# Mutating a minibinder against an AraC effector-binding domain

Our target was an AraC effector-binding domain-containing protein from Pararobbsia.

Target sequence: MDAQHAFELAPPRFEHGPERKIAGFGERYRHGAVEGIPGLWYRFAPLIGKVPHQAGSVTYGVCYGGDETSFDYLAGVEVSSHVGLDETFRTVTLPATEYAVFTHRGHVSGIHQTFEMIWGRWLPESGRQFAQSPMFERYGEAFDPATSSGDVEIWCPLQT

Starting minibinder: MRRRRRDWAKREFREFVKSPSFQKLKRAAEKAEDDGGDPALAVVLVRALFGSLLYFLYLLVTGDR

The predicted pose of the binder on its target:
């Protein structure tokens, strides 16, 4: 596994992402108390492909609404409309803005290194700052288990 | 400046990565992916792993004023 052995964060691409409506299961967590996030994905995963007005098969993990004590997390899919969603669903709108997009392409064992390289190396060297708006992961071909270890994108909104 | 917040967030990240709960989740995700036994479980565990770590990156921008 060359990428894992010589672990390197690929340079990000810069993309003006479109506005996206994300619907799924969401909860609010206190800072430092994120043990519920795995459970959220366990509960949401069976609904992937079955959400009213679901647009595509890509799944999203979204941090938003953060303040000094807490933040929201949503495990979801893009929808073209929030009409017909029952009250168990939460929604978030991802703004149309500039993002730095990082891709994790290695084995899952190297996942923490990807995050550490973003905040510890890329961000300080970049001259950029992240914006206070939704930050999210985008999971490509979510229904192909053979590719689950290579195509996770981390979308970090940029201050302009 | 938010240097204390950034230093605290980085320290919390390193502590979390070493924690038994994260290591258990990580080993489960690695095993599910390596074994090829239950692909749906592997997908869920990988998403849970990434989602748990995204928070620490997001923490860098919360309350930055």

Every structure and every effect on binding described here came from computational prediction, and none from a laboratory experiment.

## 1. R47K+F50A

We begin in the binder's third helix, with the starting design as our reference. Arg47 lay against the target's Trp41 and Tyr139 and hydrogen-bonded to Thr59. Phe50 sat among target His104, Ile111, Phe115, Glu137, Tyr139 and Val152.

R47K+F50A left the binder's predicted hold on the target tighter, and this design became the reference. Lys47 kept much the same neighbors, with its backbone hydrogen bond moving from target Tyr139 to Trp41, while Ala50 only grazed the pocket. Perhaps the phenyl ring had crowded that space, though the two mutations cannot be credited separately.

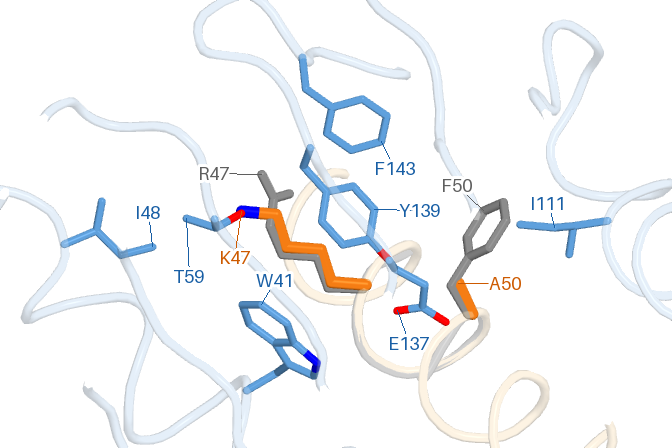
R47K+F50A near target Trp41, Thr59, Glu137 and Tyr139, with old side chains gray, new ones orange and target residues blue. Dashes in these pictures mark polar contacts in a single prediction; a bond that most other predictions lack is treated as absent in the text.

## 2. S52M+R65Q

Ser52, also in the third helix, hardly reached the target's Val34, Ile37 and Pro38. Arg65, at the binder's C-terminus, hydrogen-bonded to target Gln132.

With S52M+R65Q applied, predicted binding was enhanced, and both mutations were carried into the new reference. Met52 settled against all of that nonpolar patch, whereas Gln65 had no lasting contact. A longer side chain covering the patch is the plausible explanation, although it was not tested alone.

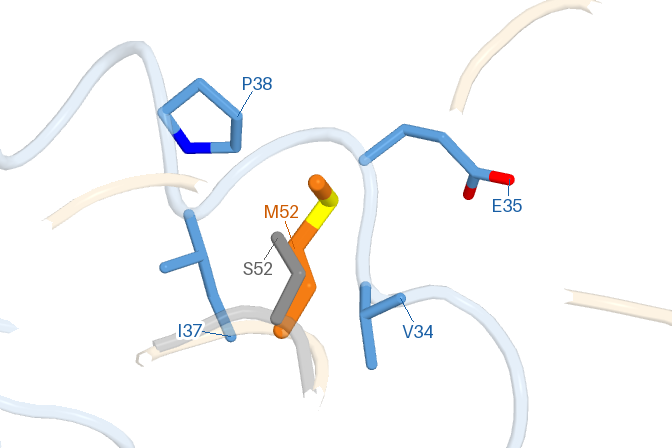
S52M beside target Val34, Ile37 and Pro38.

## 3. L49F+L53A

These positions are a turn apart on the third helix. Leu49 brushed target Val108, and Leu53 rested on target Ile111, His112 and Phe115.

The predicted effect of L49F+L53A on binding was strongly unfavorable, so the reference stayed. Phe49 reached target Val108, Ser109 and Ile111, but Ala53 retained only Phe115, and binder Phe13 lost its own contact with that ring. Removing leucine may have left a hydrophobic gap, the added ring may have pushed the helix out of place, or both.

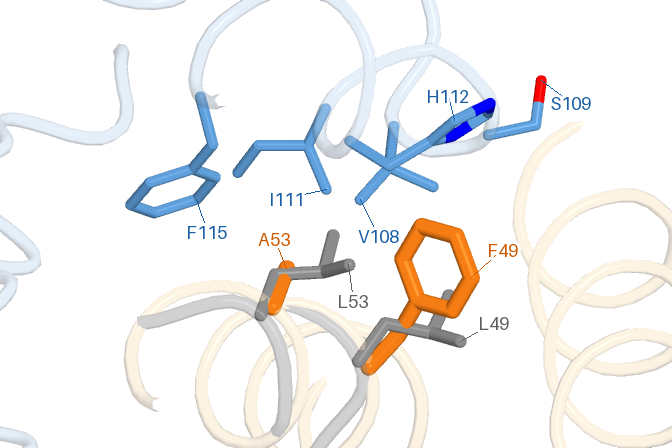
L49F+L53A with target Val108, Ser109, Ile111, His112 and Phe115.

## 4. K26R+E30D

Now to the second helix. Lys26 hydrogen-bonded to the backbone of target Ser109, and Glu30 lay along target His107, Val108 and Ser109.

K26R+E30D left the modelled hold about as it was, and we kept the reference. Arg26 still touched Ser109 but without the hydrogen bond, and the shorter Asp30 scarcely reached Val108. Binder Asp34 also lost its bond to target His107. These polar contacts apparently contributed little, perhaps because water can satisfy the same groups.

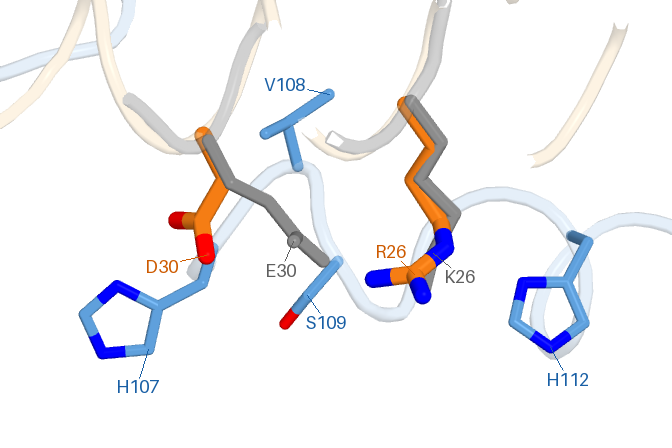
K26R+E30D near target His107, Val108 and Ser109.

## 5. V44I+M52L

On the third helix, Val44 leaned on the target's Trp41 and Tyr42, while Met52 covered target Val34, Ile37 and Pro38.

With V44I+M52L applied, binding was expected to be maintained, and the reference did not change. Ile44 added target Ala45, and Leu52 gave up Ile37 while keeping Val34 and Pro38. Both swaps preserved nonpolar side chains against nonpolar surfaces, which probably explains the tolerance.

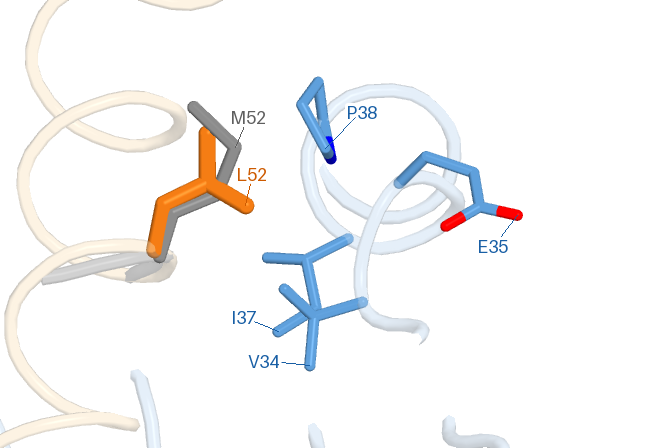
M52L facing target Val34, Ile37 and Pro38.

## 6. V43A+M52L

Here the same mutation of Met52 had a different partner. Val43, early in the third helix, touched Phe143 and Pro145 in a target loop.

The computed effect of V43A+M52L on binding was essentially null, and neither was kept. Ala43 held on to Phe143, and binder Ala42 picked up Pro145. Leu52 again missed target Ile37, which suggests that reaching this residue was optional.

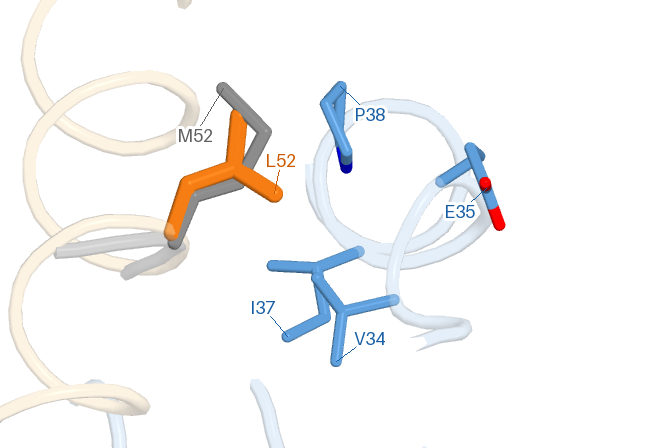
M52L with target Val34, Glu35, Ile37 and Pro38.

## 7. A50E+L60Q

Ala50 now sat against target Phe115 and Glu137. Leu60, late in the third helix, made only glancing contact with target Trp119 and Leu123.

A50E+L60Q left the predicted hold much the same, so the reference stood. Glu50 extended to target Ile111 and Tyr139 and hydrogen-bonded to His104, but it also brought a negative charge close to Glu137. Gln60 lay against Trp119. The new bond and the repulsion may have offset each other. There seemed to be room at position 50 for a flexible side chain, though filling it brought no evident gain.

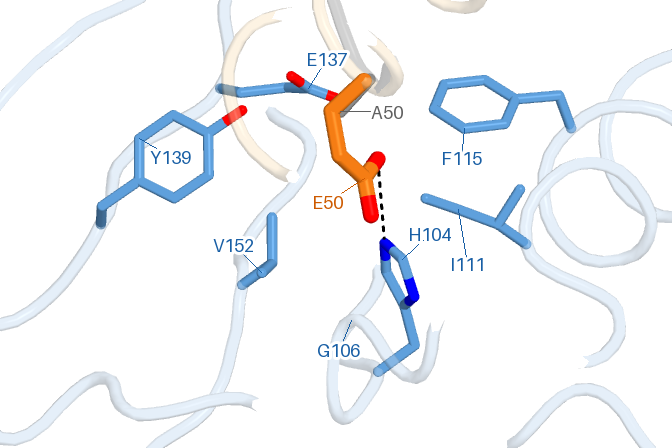
A50E among target His104, Ile111, Phe115, Glu137 and Tyr139.

## 8. L54N+L57V

These two leucines of the third helix were well surrounded by the target. Leu54 met Cys63, Phe115, Met135, Phe136 and Glu137, and Leu57 met Phe115, Ile118, Trp119 and Met135.

With L54N+L57V applied, modelled binding was roughly maintained, and the reference remained. Asn54 kept target Phe115 and hydrogen-bonded to Glu137, while Val57 touched Phe130 and Met135. You might expect a cost for losing so much hydrophobic contact. The new hydrogen bond may have compensated, but the contacts do not fully explain the result.

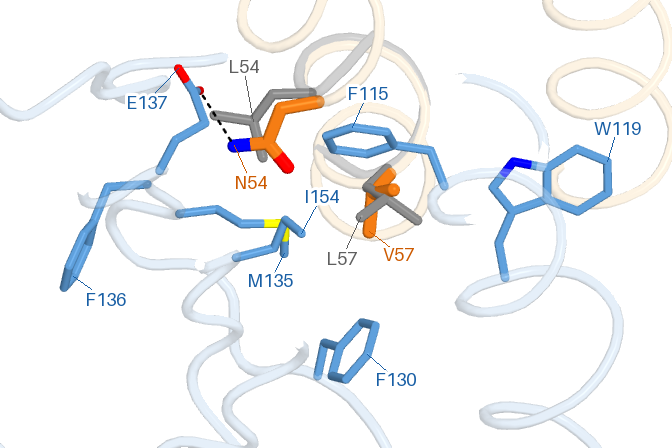
L54N+L57V near target Phe115, Phe130, Met135 and Glu137.

## 9. E33W+M52E

Glu33, in the second helix, touched target His107, Val108 and Pro145 and hydrogen-bonded to the Val108 backbone. Met52 lay on the target patch of Val34, Ile37 and Pro38.

The predicted effect of E33W+M52E on binding was about neutral, and we stayed with the reference. Trp33 lost the hydrogen bond but spread over target Val108, Phe143, Asp144 and Pro145. Glu52 still reached Val34 and Pro38, presumably through its methylene groups. Length may therefore matter more at position 52 than a wholly nonpolar character, unless the tryptophan masked a loss.

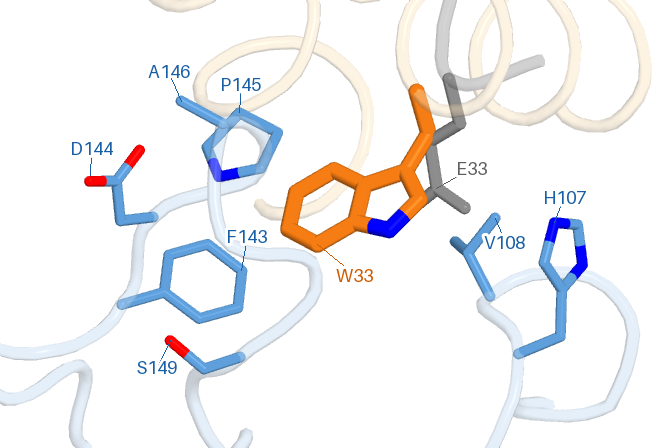
E33W beside target Val108, Phe143, Asp144 and Pro145.

## 10. R14H+V44F

Arg14, in the first helix, formed a salt bridge with target Glu116. Val44 rested on target Trp41 and Tyr42.

R14H+V44F left the computed hold about where it had been, and the pair was set aside. His14 hydrogen-bonded to Glu116 and touched target Trp119. Phe44 added target Pro38, but binder Leu25 lost that proline and binder Leu45 lost Tyr42. The larger ring seems to have redistributed contacts, and a hydrogen bond may have been an adequate substitute for the salt bridge.

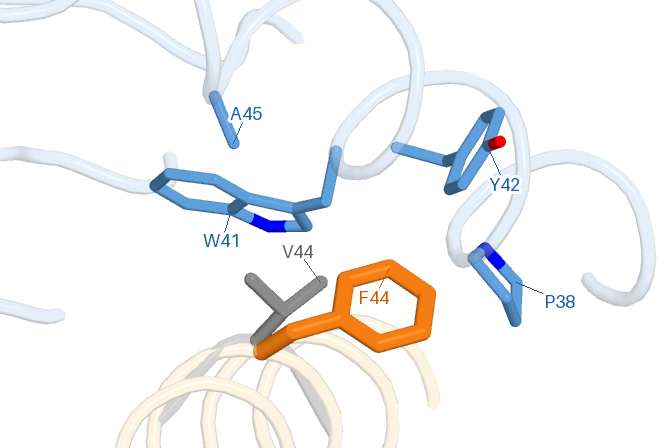
V44F against target Pro38, Trp41 and Tyr42.

## 11. L25I+L57I

Leu25, in the second helix, touched target Pro38. Leu57 occupied the pocket lined by target Phe115, Ile118, Trp119 and Met135.

With L25I+L57I applied, binding was predicted to be maintained, leaving the reference in place. Ile25 kept Pro38, and Ile57 exchanged Trp119 for target Phe130. Isoleucine has the size and hydrophobicity of leucine, and these sites apparently accepted its different branching.

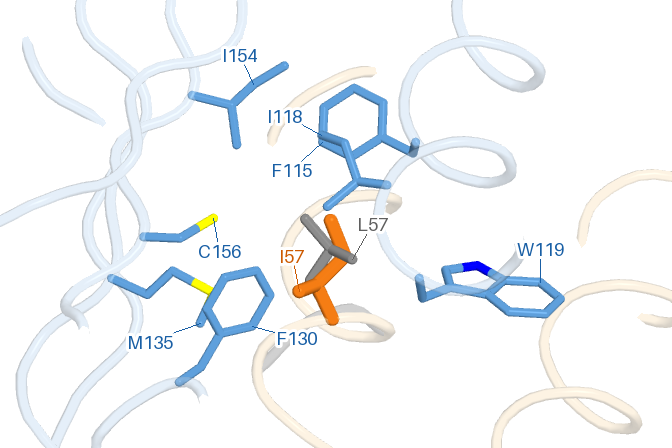
L57I among target Phe115, Ile118, Trp119, Phe130 and Met135.

## 12. R2K+E30Q

Arg2, near the binder's N-terminus, hydrogen-bonded to target Gln129. Glu30 ran alongside target His107, Val108 and Ser109.

The modelled effect of R2K+E30Q on binding was negligible, and neither was carried forward. Lys2 found no stable partner, and Gln30 kept only Val108. Binder Glu33 and Asp34 also lost their hydrogen bonds to the target. As in round 4, the polar network along the second helix looked dispensable, as did the charge at position 30.

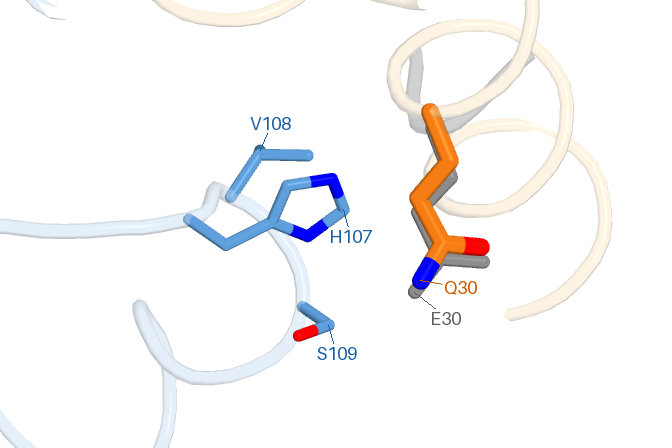
E30Q beside target His107, Val108 and Ser109.

## 13. L54Q+L57Y

We return to Leu54 and Leu57. Both touched target Phe115 and Met135, with Leu54 toward the strand carrying Glu137 and Leu57 toward Ile118 and Trp119.

L54Q+L57Y left the predicted hold far looser, and the reference was retained. Yet Gln54 kept the leucine's neighbors and hydrogen-bonded to target Glu137 and the backbones of Gly61 and Phe136, while Tyr57 added Phe130. Contacts alone do not account for this. Since the smaller asparagine and valine were tolerated in round 8, I would suspect crowding or the cost of burying larger polar side chains, without being able to single out either mutation.

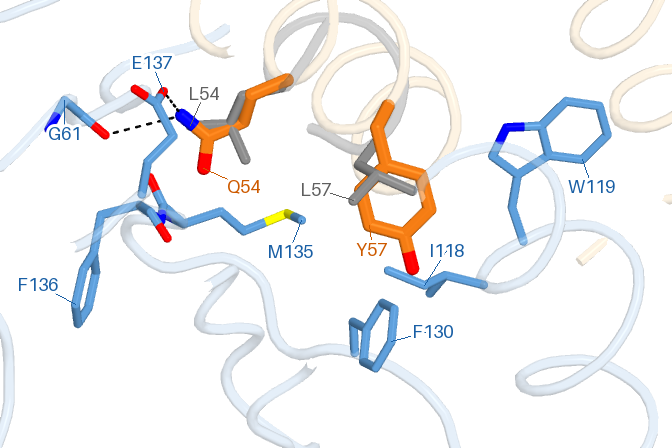
L54Q+L57Y with target Gly61, Trp119, Phe130, Phe136 and Glu137.

## 14. F13R+K26H

Phe13, in the first helix, lay across target His112, Phe115, Glu116 and Trp119. Lys26 hydrogen-bonded to the backbone of target Ser109.

With F13R+K26H applied, predicted binding was reduced, so the reference stayed. Arg13 formed a salt bridge with Glu116 and kept Trp119, but lost His112 and Phe115. His26 touched Ser109 without bonding to it. That bond had disappeared in round 4 at no apparent cost, which makes the loss of aromatic packing at position 13 the likelier cause, though it was not isolated.

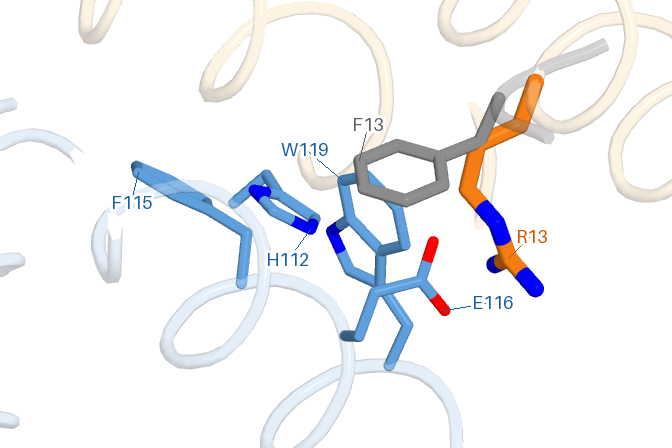
F13R near target His112, Phe115, Glu116 and Trp119.

## 15. R2K+Q65R

These mutations lay at opposite ends of the binder. Arg2 hydrogen-bonded to target Gln129, and Gln65 had no consistent contact.

The expected effect of R2K+Q65R on binding was close to null, and the reference was unchanged. Lys2 again lost Gln129, and the restored Arg65 only skimmed target Glu68. Both termini seemed to matter little, which indirectly points to S52M as the source of the gain in round 2.

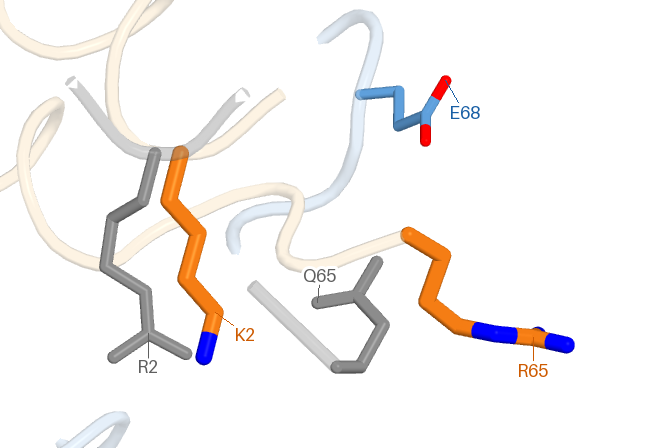
R2K+Q65R with target Glu68, the old binder laid onto the new pose.

## 16. E30P+D34S

In the second helix, Glu30 touched target His107, Val108 and Ser109, and Asp34 hydrogen-bonded to that same histidine.

E30P+D34S left the modelled hold looser, and we kept the reference. Neither new residue maintained contact with the target, and binder Lys26 and Ala29 came away from Ser109 and Val108, respectively. Aspartate and glutamine had been tolerated at position 30, as had the loss of the Asp34 bond. Proline cannot donate a backbone hydrogen bond and may have distorted the helix, although a contribution from Ser34 remains possible.

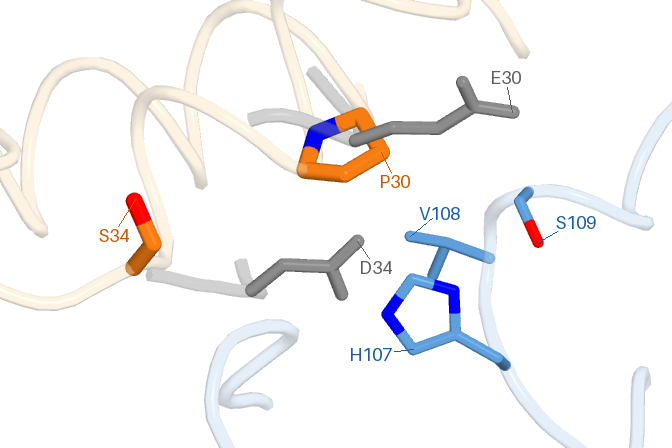
E30P+D34S opposite target His107, Val108 and Ser109.

## 17. F16M+V43A

Phe16, in the first helix, rested on target Val34. Val43 sat against target Phe143 and Pro145.

With F16M+V43A applied, computed binding was about maintained, and the reference stood. Met16 made only faint contact with Val34, while Ala43 this time reached both loop residues. A methyl group seemed sufficient at position 43, and the ring at position 16 appeared to add little.

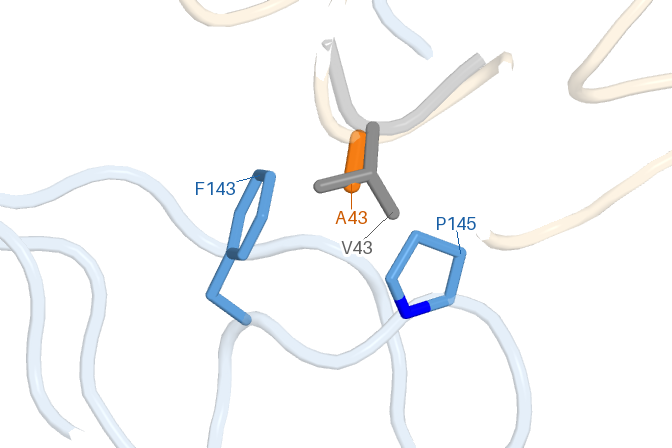
V43A beside target Phe143 and Pro145.

## 18. L25I+L54I

Leu25 touched target Pro38, and Leu54 was enclosed by target Cys63, Phe115, Met135, Phe136 and Glu137.

The predicted effect of L25I+L54I on binding was essentially null, so neither was adopted. Ile25 again kept Pro38, and Ile54 traded Cys63 for target Ile154. Preserving volume and hydrophobicity probably let the pocket be filled about equally well.

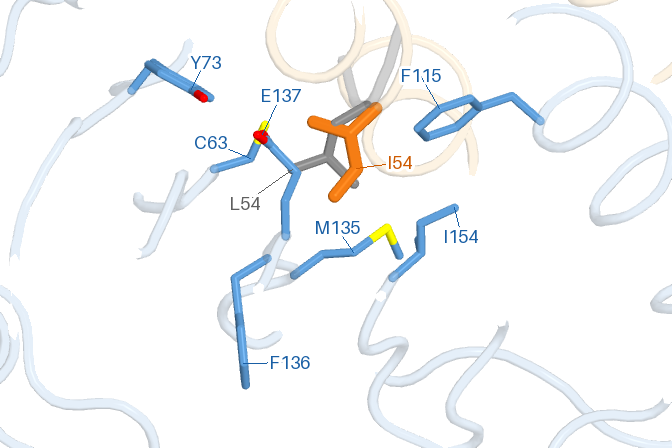
L54I among target Cys63, Phe115, Met135, Glu137 and Ile154.

## The resulting design and what the target asks for

The best design overall came from round 2 and carried R47K+F50A+S52M+R65Q. It was predicted to bind far better than the starting minibinder, and its interface was modelled with confidence.

Final sequence: MRRRRRDWAKREFREFVKSPSFQKLKRAAEKAEDDGGDPALAVVLVKALAGMLLYFLYLLVTGDQ

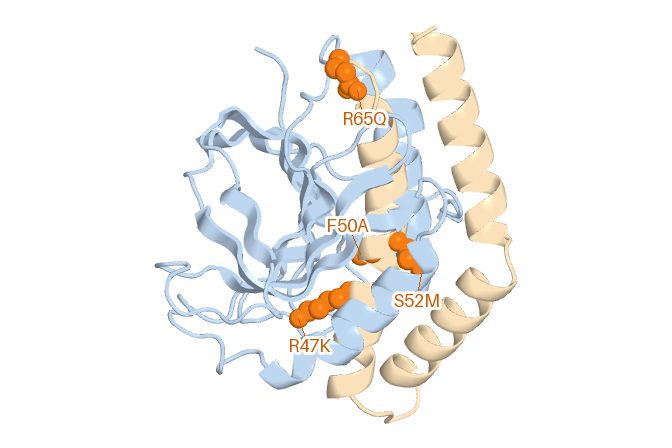
The whole final complex, with the target pale blue, the binder pale orange and the side chains that differ from the start as orange spheres.

So what did the predictions favor, bearing in mind that mutations always came in pairs? The third helix carried most of the interface. Favored designs had leucine at binder position 53 and medium-sized side chains at 54 and 57, around target Phe115 and Met135. Leucine or isoleucine suited both of those positions, and the smaller asparagine and valine pair was tolerated. Lysine at 47 with alanine at 50 was preferred to arginine with phenylalanine. Position 52 appeared to need enough length to reach target Val34 and Pro38, which methionine, leucine and glutamate all had.

From the first helix, the predictions favored keeping Phe13 against target His112, Phe115 and Trp119. Binder Gly51, Tyr55 and Tyr58 hydrogen-bonded to the target near Glu137, Gly32 and Gly66, respectively, but were never varied, so their importance remained untested. The termini, positions 43 and 44, and the polar contacts of the second helix were forgiving.

The predictions argued against phenylalanine at 49 with alanine at 53, glutamine at 54 with tyrosine at 57, arginine at 13 with histidine at 26, and proline at 30 with serine at 34. Taken together, they seemed to favor intact helices and snug hydrophobic packing over additional hydrogen bonds or salt bridges.